Nanobody variants against a DUF3024 domain-containing protein

The target is a DUF3024 domain-containing protein from Oceanospirillales.

Target sequence: MDKKISANPALLSLSEVASDAHLRIQQDFADINPVIGVMQGMRRMGIPADVMSIDCLQTRKRILIVLHDEHPGLIQYQYTFIDQDPGDDYQAVKNTDFNADVLYHWISEYFMK

Starting nanobody, numbered sequentially rather than by an antibody scheme: QVQLVETGGGLVQPGGSLRLSCTASGFTFKVLVLNWVRQAPGKGLEWLSGIFLPIGAKYYADSVKGRFTISRDNAKNTLYLQMNSLQPDDTAVYFCARLVLLTGALFRTYWGQGTQVTVSS

The predicted pose of the binder on its target:
Amino acid sequence: MDKKISANPALLSLSEVASDAHLRIQQDFADINPVIGVMQGMRRMGIPADVMSIDCLQTRKRILIVLHDEHPGLIQYQYTFIDQDPGDDYQAVKNTDFNADVLYHWISEYFMK
Amino acid sequence: QVQLVETGGGLVQPGGSLRLSCTASGFTFKVLVLNWVRQAPGKGLEWLSGIFLPIGAKYYADSVKGRFTISRDNAKNTLYLQMNSLQPDDTAVYFCARLVLLTGALFRTYWGQGTQVTVSS
């Protein structure tokens, strides 16, 4: 296993937040079951970033989250679609302002539009 | 189906320059990384450069840093590699590749057919 993957506290924290938000979404919305994925393979190409995707298969909407080593303490994200290339319209939030309530609102507001 | 077509290869003298282009056609997919990769005769694949699309950041392998520049033109759906100060050991088939993020952290890489670059006196 790649040592960088196991030693990334920001990704572990993000994953815990995502699990908590996902559980709450499943409790509150019967027809929404987001599919969450984590990709760290870019690091083998020398790209110092991890990606989390949160997908609504019904609407084809995607929240794309990027943790980039050159921007520690920031979570970069964009609202996009499963079937589209990521745009260059991304937003950022500080790790200290990010929690399961914040992610719950991103998911519920974007996927319920 | 996505097709990737590389152009701009050829024969060049040491110290010379070439610009490679890679034009994509077909349905657009959820591309995460646009890449250039090469394969020298009798060797494995060597990743050279990439654009990480979510933030637009550009990355280079140490072997080409300072000599090669990656760029793109979204309107033309085209990826470029400007190659300067070419040396004989840059001789290879050059491929563009797209890393596509699927659902559930699955991914797929789409490859072009390659274009030959030969650096010799």

All structures and effects on binding come from a predictive model's assessment of the interface, and none is measured.

The first mutant carries K30→L in CDR1 of the starting nanobody, which has no reliably predicted position on the target and thus no assignable contacts. The replacement is computed to be neutral. Placement remains uncertain with leucine, and the starting design stays the current lead.

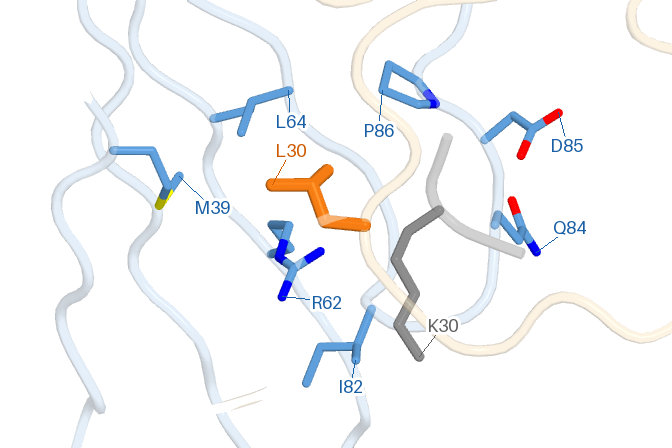
Binder replacement K30→L, with the old side chain in gray, the new one in orange, and target residues including I82, Q84 and D85 in blue. The close-ups each come from a single predicted structure, whose polar contacts are dashed; the discussion ignores those that don't recur across predictions.

F29→A + L102→E removes an aromatic ring from CDR1 and puts a negative charge in CDR3, again at positions with undefined contacts. The computed effect is negligible. This mutant also lacks a dependable binding mode, so it says little about either side chain.

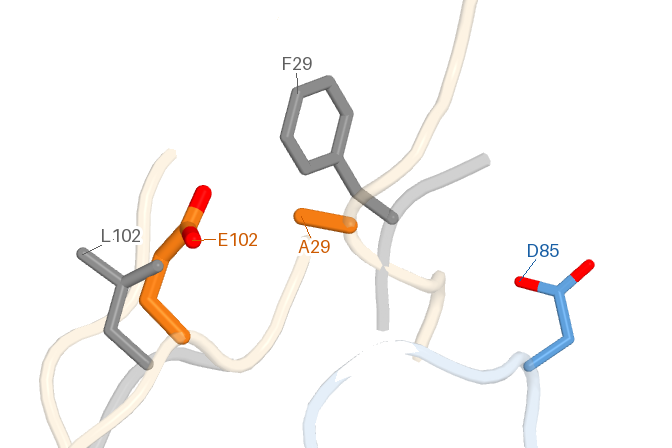
F29→A + L102→E, shown with target D85.

A105→G deletes a methyl group from a CDR3 residue whose partners are likewise undefined. It is computed to be strongly favorable and becomes the current lead. The nanobody now takes a defined position, with G105 just grazing target strand residues G37, V38, M39 and S53. There may be too little room here for a side chain, or the loop may need glycine's backbone freedom.

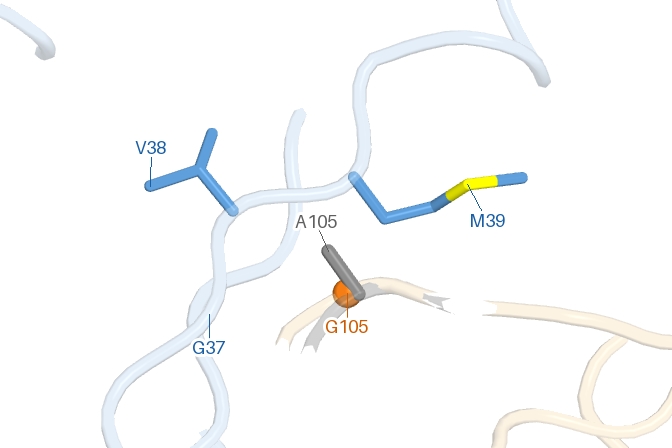
A105→G beside target G37, V38 and M39.

V31→Y + I55→F introduces aromatic rings into CDR1 and CDR2. In the current lead, V31 rests against target D85 and hydrogen-bonds to it through the backbone, while I55 touches target V66 and H68. The pair is computed to be neutral and is not kept. Y31 retains the backbone bond, and F55 extends its reach to target Q76 and Y90. Packing lost between binder position 31 and target D85, and between binder P54 and target L64, may offset that gain.

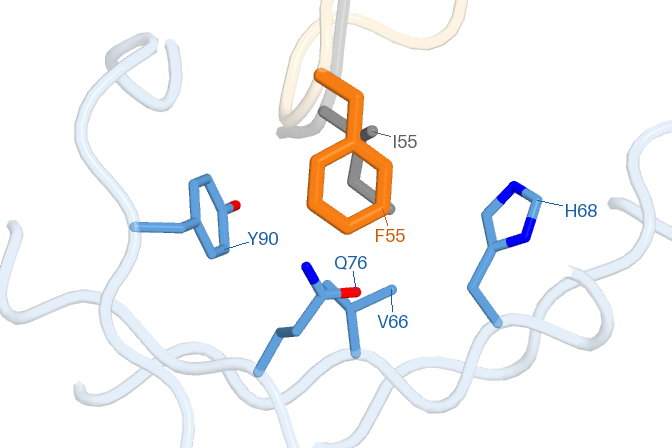
I55→F among target V66, H68, Q76 and Y90.

P54→Q + G105→L alters the CDR2 proline lying on target L64, V66 and P86, along with the glycine beside target G37 to M39. The computed result is strongly unfavorable, and the nanobody can no longer be placed reliably. Crowding by L105 would fit the preference for glycine over alanine, although a polar glutamine on a nonpolar patch could also be responsible.

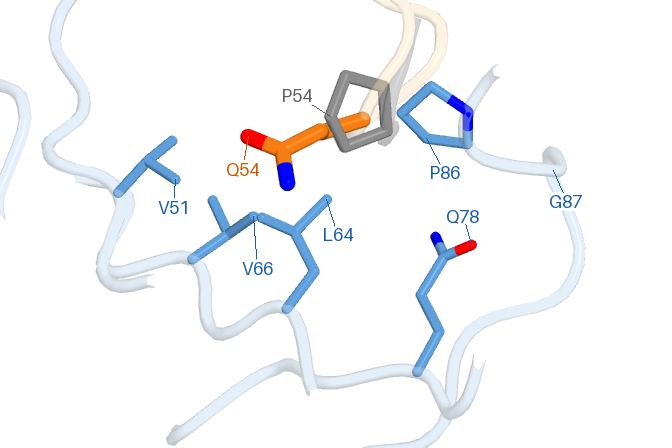
P54→Q laid onto the earlier design's pose, with target L64, V66, Q78 and P86.

K30→G + P54→L puts leucine in place of the same proline and removes a lysine that forms a salt bridge with target D83 and backbone hydrogen bonds with target Q84 and D85. This combination is computed to be strongly favorable, and both replacements join G105 in the current lead. G30 keeps only the bond to D85, while L54 adds target Y90 to the proline's partners. A more flexible CDR1 or wider nonpolar coverage could explain the gain, but the mutant does not separate them.

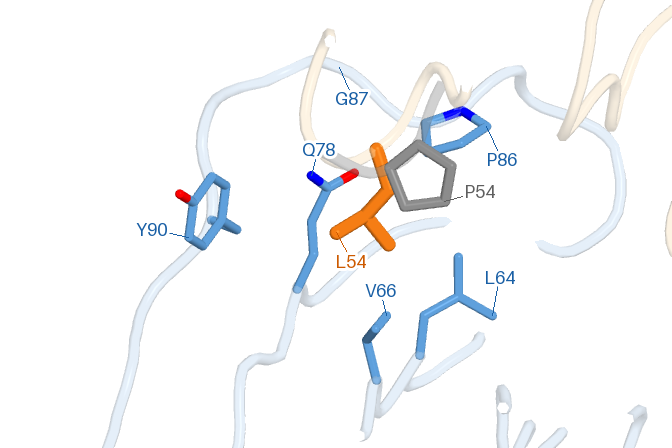
P54→L with target L64, V66, P86 and Y90.

Y59→R + L99→A changes a CDR2 tyrosine that lies against target I47 and P48 and hydrogen-bonds to target H68, plus a CDR3 leucine touching target M45. Together they are computed to be highly unfavorable. No trustworthy arrangement remains, plausibly because both replacements give up nonpolar packing around the same stretch of target.

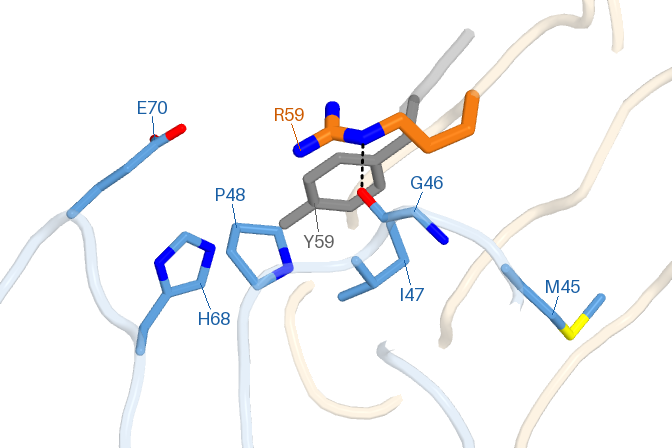
Y59→R near target I47, P48, H68 and E70.

In L32→F + L53→R, the CDR1 leucine being replaced contacts target M42, whereas the CDR2 leucine only skims the target loop from D85 to D88. The mutant is computed to be markedly unfavorable. F32 adds target M39 and R53 forms a salt bridge with target D85, but binder L101 loses its contact with M39. The ring may disturb CDR3 packing, though the contacts do not clearly explain so large a penalty.

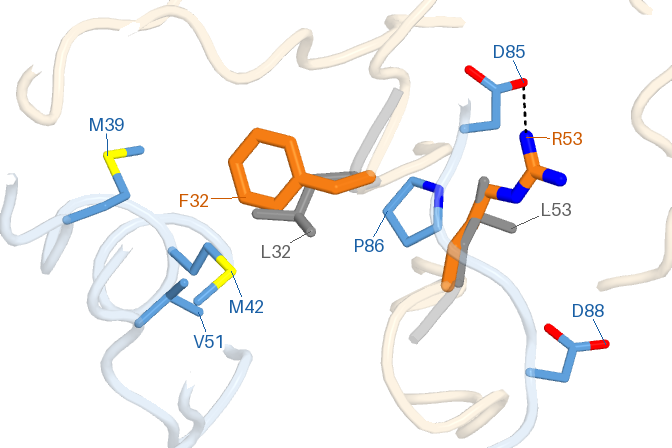
L32→F + L53→R with target M39, M42, D85 and D88.

F29→M + L32→K affects CDR1 residues that lean on target D83 and M42, respectively. Its computed effect is strongly unfavorable, with no reliable placement. A charge against nonpolar methionine is a likely cost, and losing the F29 ring may add to it.

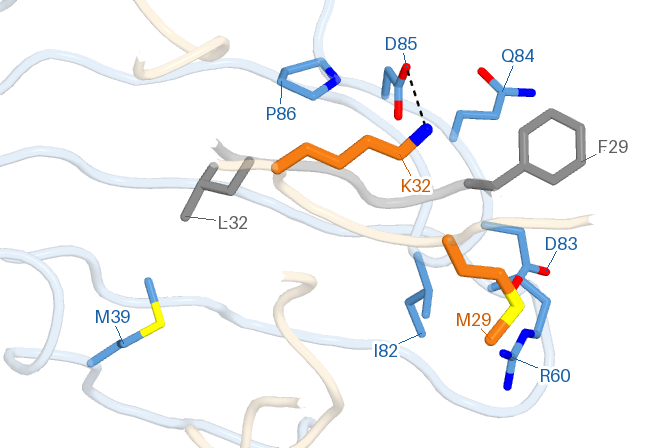
F29→M + L32→K with target M39, I82, D83 and D85.

L99→V shortens the CDR3 side chain that meets M45 in a target helix. The change is computed to be neutral, and leucine is retained. Valine still reaches M45, suggesting that either aliphatic residue serves here.

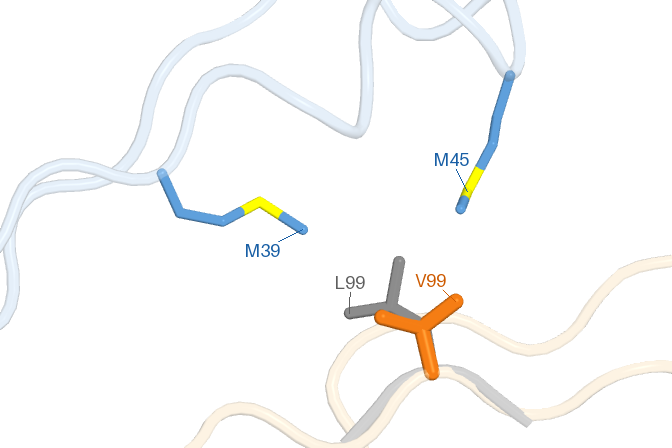
L99→V beside target M39 and M45.

Y59→S removes the ring that covers target I47 and P48 and carries the hydroxyl bonded to target H68. On its own, this replacement is computed to be strongly unfavorable. Serine hydrogen-bonds to the backbone of target G46 but keeps none of the tyrosine's contacts. A small polar group apparently cannot replace the ring's surface and reach, even with some packing gained elsewhere.

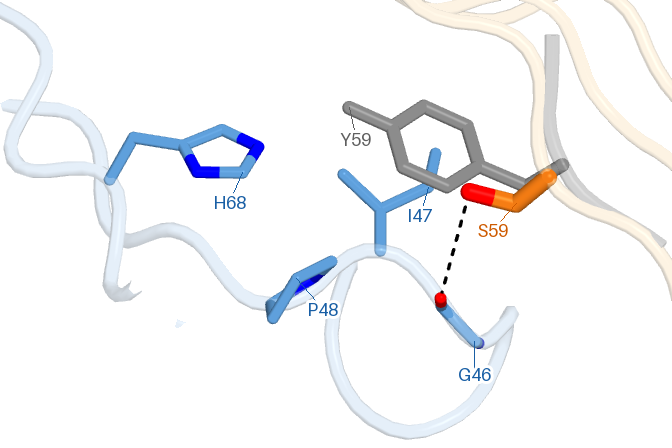
Y59→S with target G46, I47, P48 and H68.

V31→F + L54→P enlarges the residue on target D85 and restores proline where leucine touches target L64, V66, P86 and Y90. The computed outcome is essentially unchanged, and the current lead stands. F31 preserves the valine's contacts, while P54 gives up Y90. Tolerance of proline hints that G30 supplied much of the earlier gain, unless F31 is compensating here.

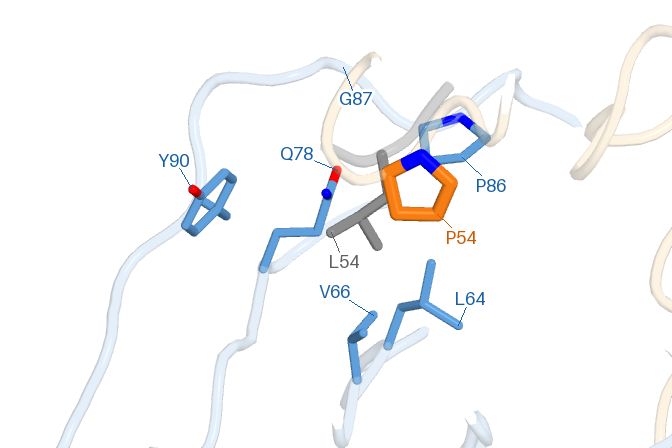
L54→P with target L64, V66, P86 and Y90.

I55→H + G105→Y replaces an isoleucine now resting on target Y90 and the glycine next to target G37 to M39. The pair is computed to be highly unfavorable and leaves the binding mode unresolved. Tyrosine probably cannot fit where glycine sits, although histidine's share is unknown.

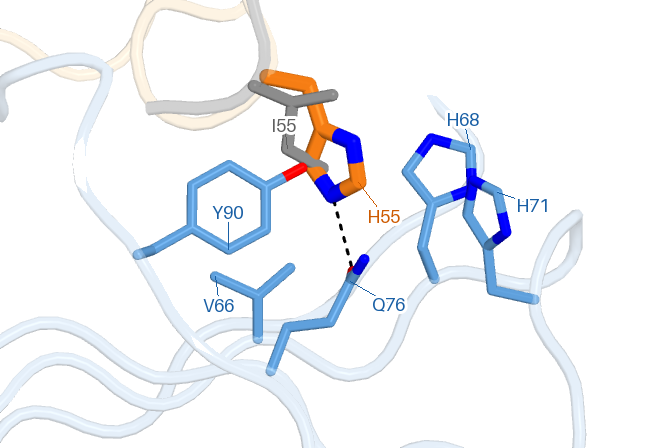
I55→H near target V66, H68, Q76 and Y90.

F52→H changes a CDR2 phenylalanine nestled among target M42, I47 and V66. The computed effect is strongly unfavorable, and the complex loses its defined arrangement. These nonpolar neighbors presumably offer no hydrogen-bond partners for the imidazole nitrogens.

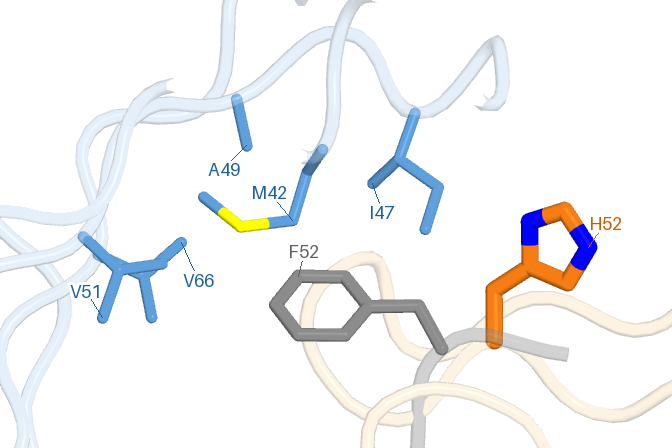
F52→H among target M42, I47, A49, V51 and V66.

N35→D + T103→S modifies a CDR1 asparagine in glancing contact with target M45 and a CDR3 threonine that touches target V35 and hydrogen-bonds to target D55. This mutant is computed to be markedly unfavorable and cannot be positioned with confidence. Serine keeps a hydroxyl, so the lost methyl group, a partly buried charge at binder position 35, or both may be responsible.

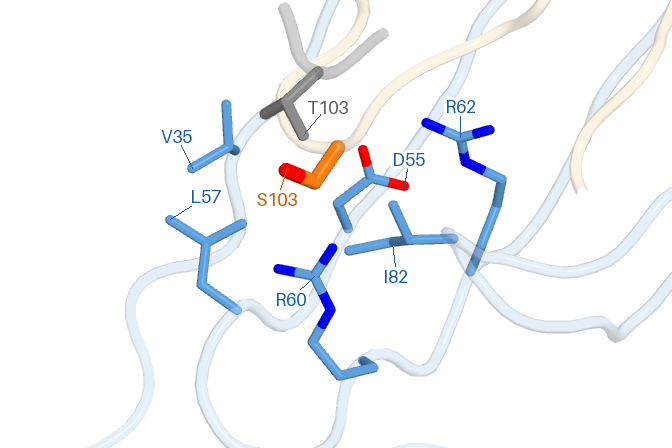
T103→S laid onto the earlier design's pose, with target V35, D55 and L57.

F52→Y adds a hydroxyl to the ring that contacts target M42, I47 and V66. The addition is computed to be strongly unfavorable, and no dependable placement results. Taken with histidine, it suggests that this site rejects polar groups, and tyrosine may also be too long.

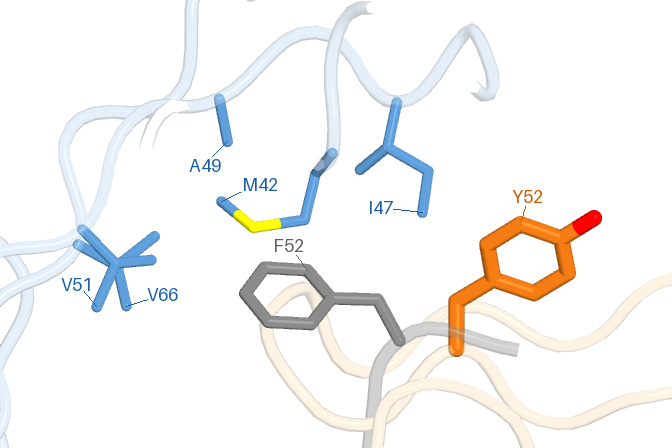
F52→Y among target M42, I47, A49, V51 and V66.

F52→L + I55→L substitutes leucine for that phenylalanine and for the isoleucine on target Y90. The mutant is computed to be favorable and becomes the current lead. L52 keeps only target M42, while L55 adds target Q76. Binder L53, L54 and T103 gain packing against target D85, Q78 and L57, respectively. The pair may let CDR2 settle more closely while staying nonpolar, but neither replacement can be credited alone.

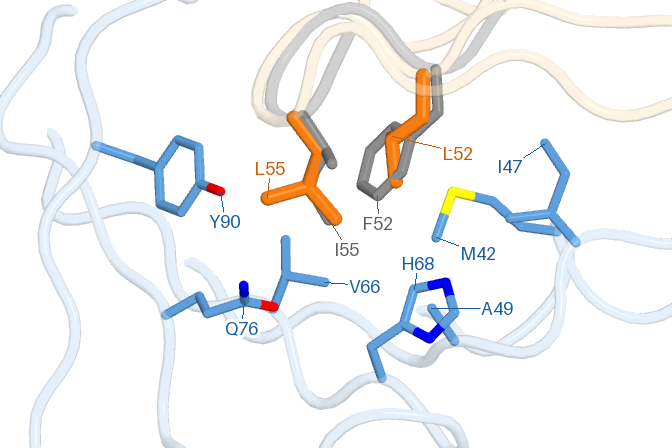
F52→L + I55→L with target M42, I47, V66, Q76 and Y90.

L101→G + T103→I alters CDR3, where L101 lies against target M39 and R62, and T103 touches target V35 and L57 while hydrogen-bonding to target D55. The computed result is unfavorable. G101 retains a backbone bond to R62 but no packing, and I103 reaches target I82 but loses the bond to D55. Binder L32 and L52 also leave target M42. The added nonpolar contact seemingly fails to repay these losses.

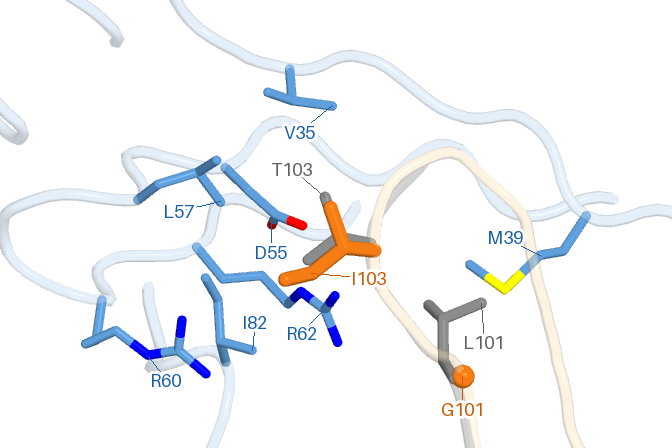
L101→G + T103→I with target V35, M39, D55, R62 and I82.

L32→F + L55→D replaces the leucine on target M42 and the leucine on target Q76 and Y90. The combination is computed to be strongly unfavorable. F32 spreads across target M39, M42, V51 and P86, while binder D55 keeps only target Y90. Desolvating a carboxylate beside that ring is probably costly, but both mutants containing F32 fare poorly, so its bulk may also matter.

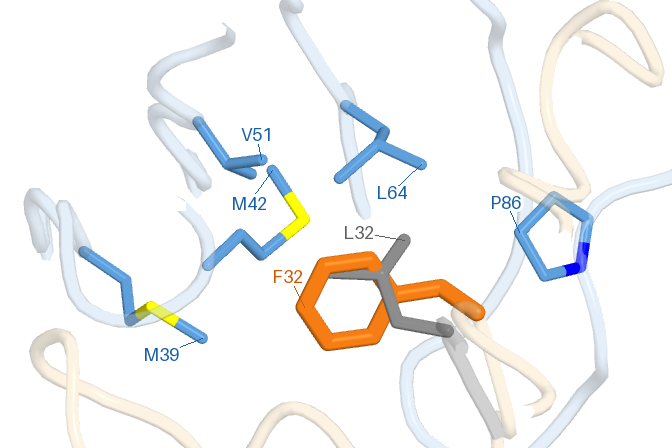
L32→F with target M39, M42, V51 and P86.

The highest-ranked design carries K30→G + F52→L + P54→L + I55→L + A105→G. It has a confidently predicted interface and is computed to be far more favorable than the start.

Final sequence: QVQLVETGGGLVQPGGSLRLSCTASGFTFGVLVLNWVRQAPGKGLEWLSGILLLLGAKYYADSVKGRFTISRDNAKNTLYLQMNSLQPDDTAVYFCARLVLLTGGLFRTYWGQGTQVTVSS

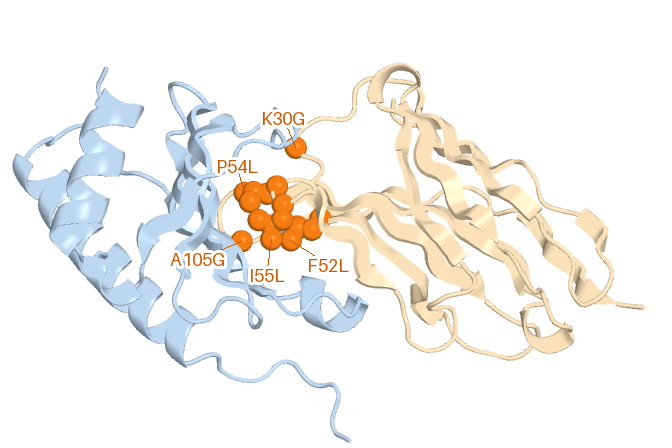
The whole final complex, with the target in pale blue, the binder in pale orange, and side chains that differ from the start as orange spheres.

For this target, the predictions favor a largely nonpolar binding face. Binder L32, V33, L52, L99, L101 and F107 cover the patch formed by target M39, M42, M45 and I47, supported by framework W47. Binder L54 and L55 cover the region around target L64, V66, Q76 and Y90. Hydrogen bonds link binder Y59 to target H68, binder T103 to target D55, and the CDR1 and CDR3 backbones to target D85 and R62, respectively.

The clearest predicted preferences in the binder are glycine at 105, tyrosine at 59 and a nonpolar side chain at 52. Glycine at 30 and leucine at 54 and 55 are supported only by paired replacements. Position 99 accepts valine, 31 appears to tolerate aromatic rings, and 54 appears to tolerate proline. The predictions argue against any side chain at 105, polar rings at 52 and truncation at 59. Less directly, they disfavor bulk or charge at 32, charge at 35, 53 or 55, and loss of the L101 and T103 side chains.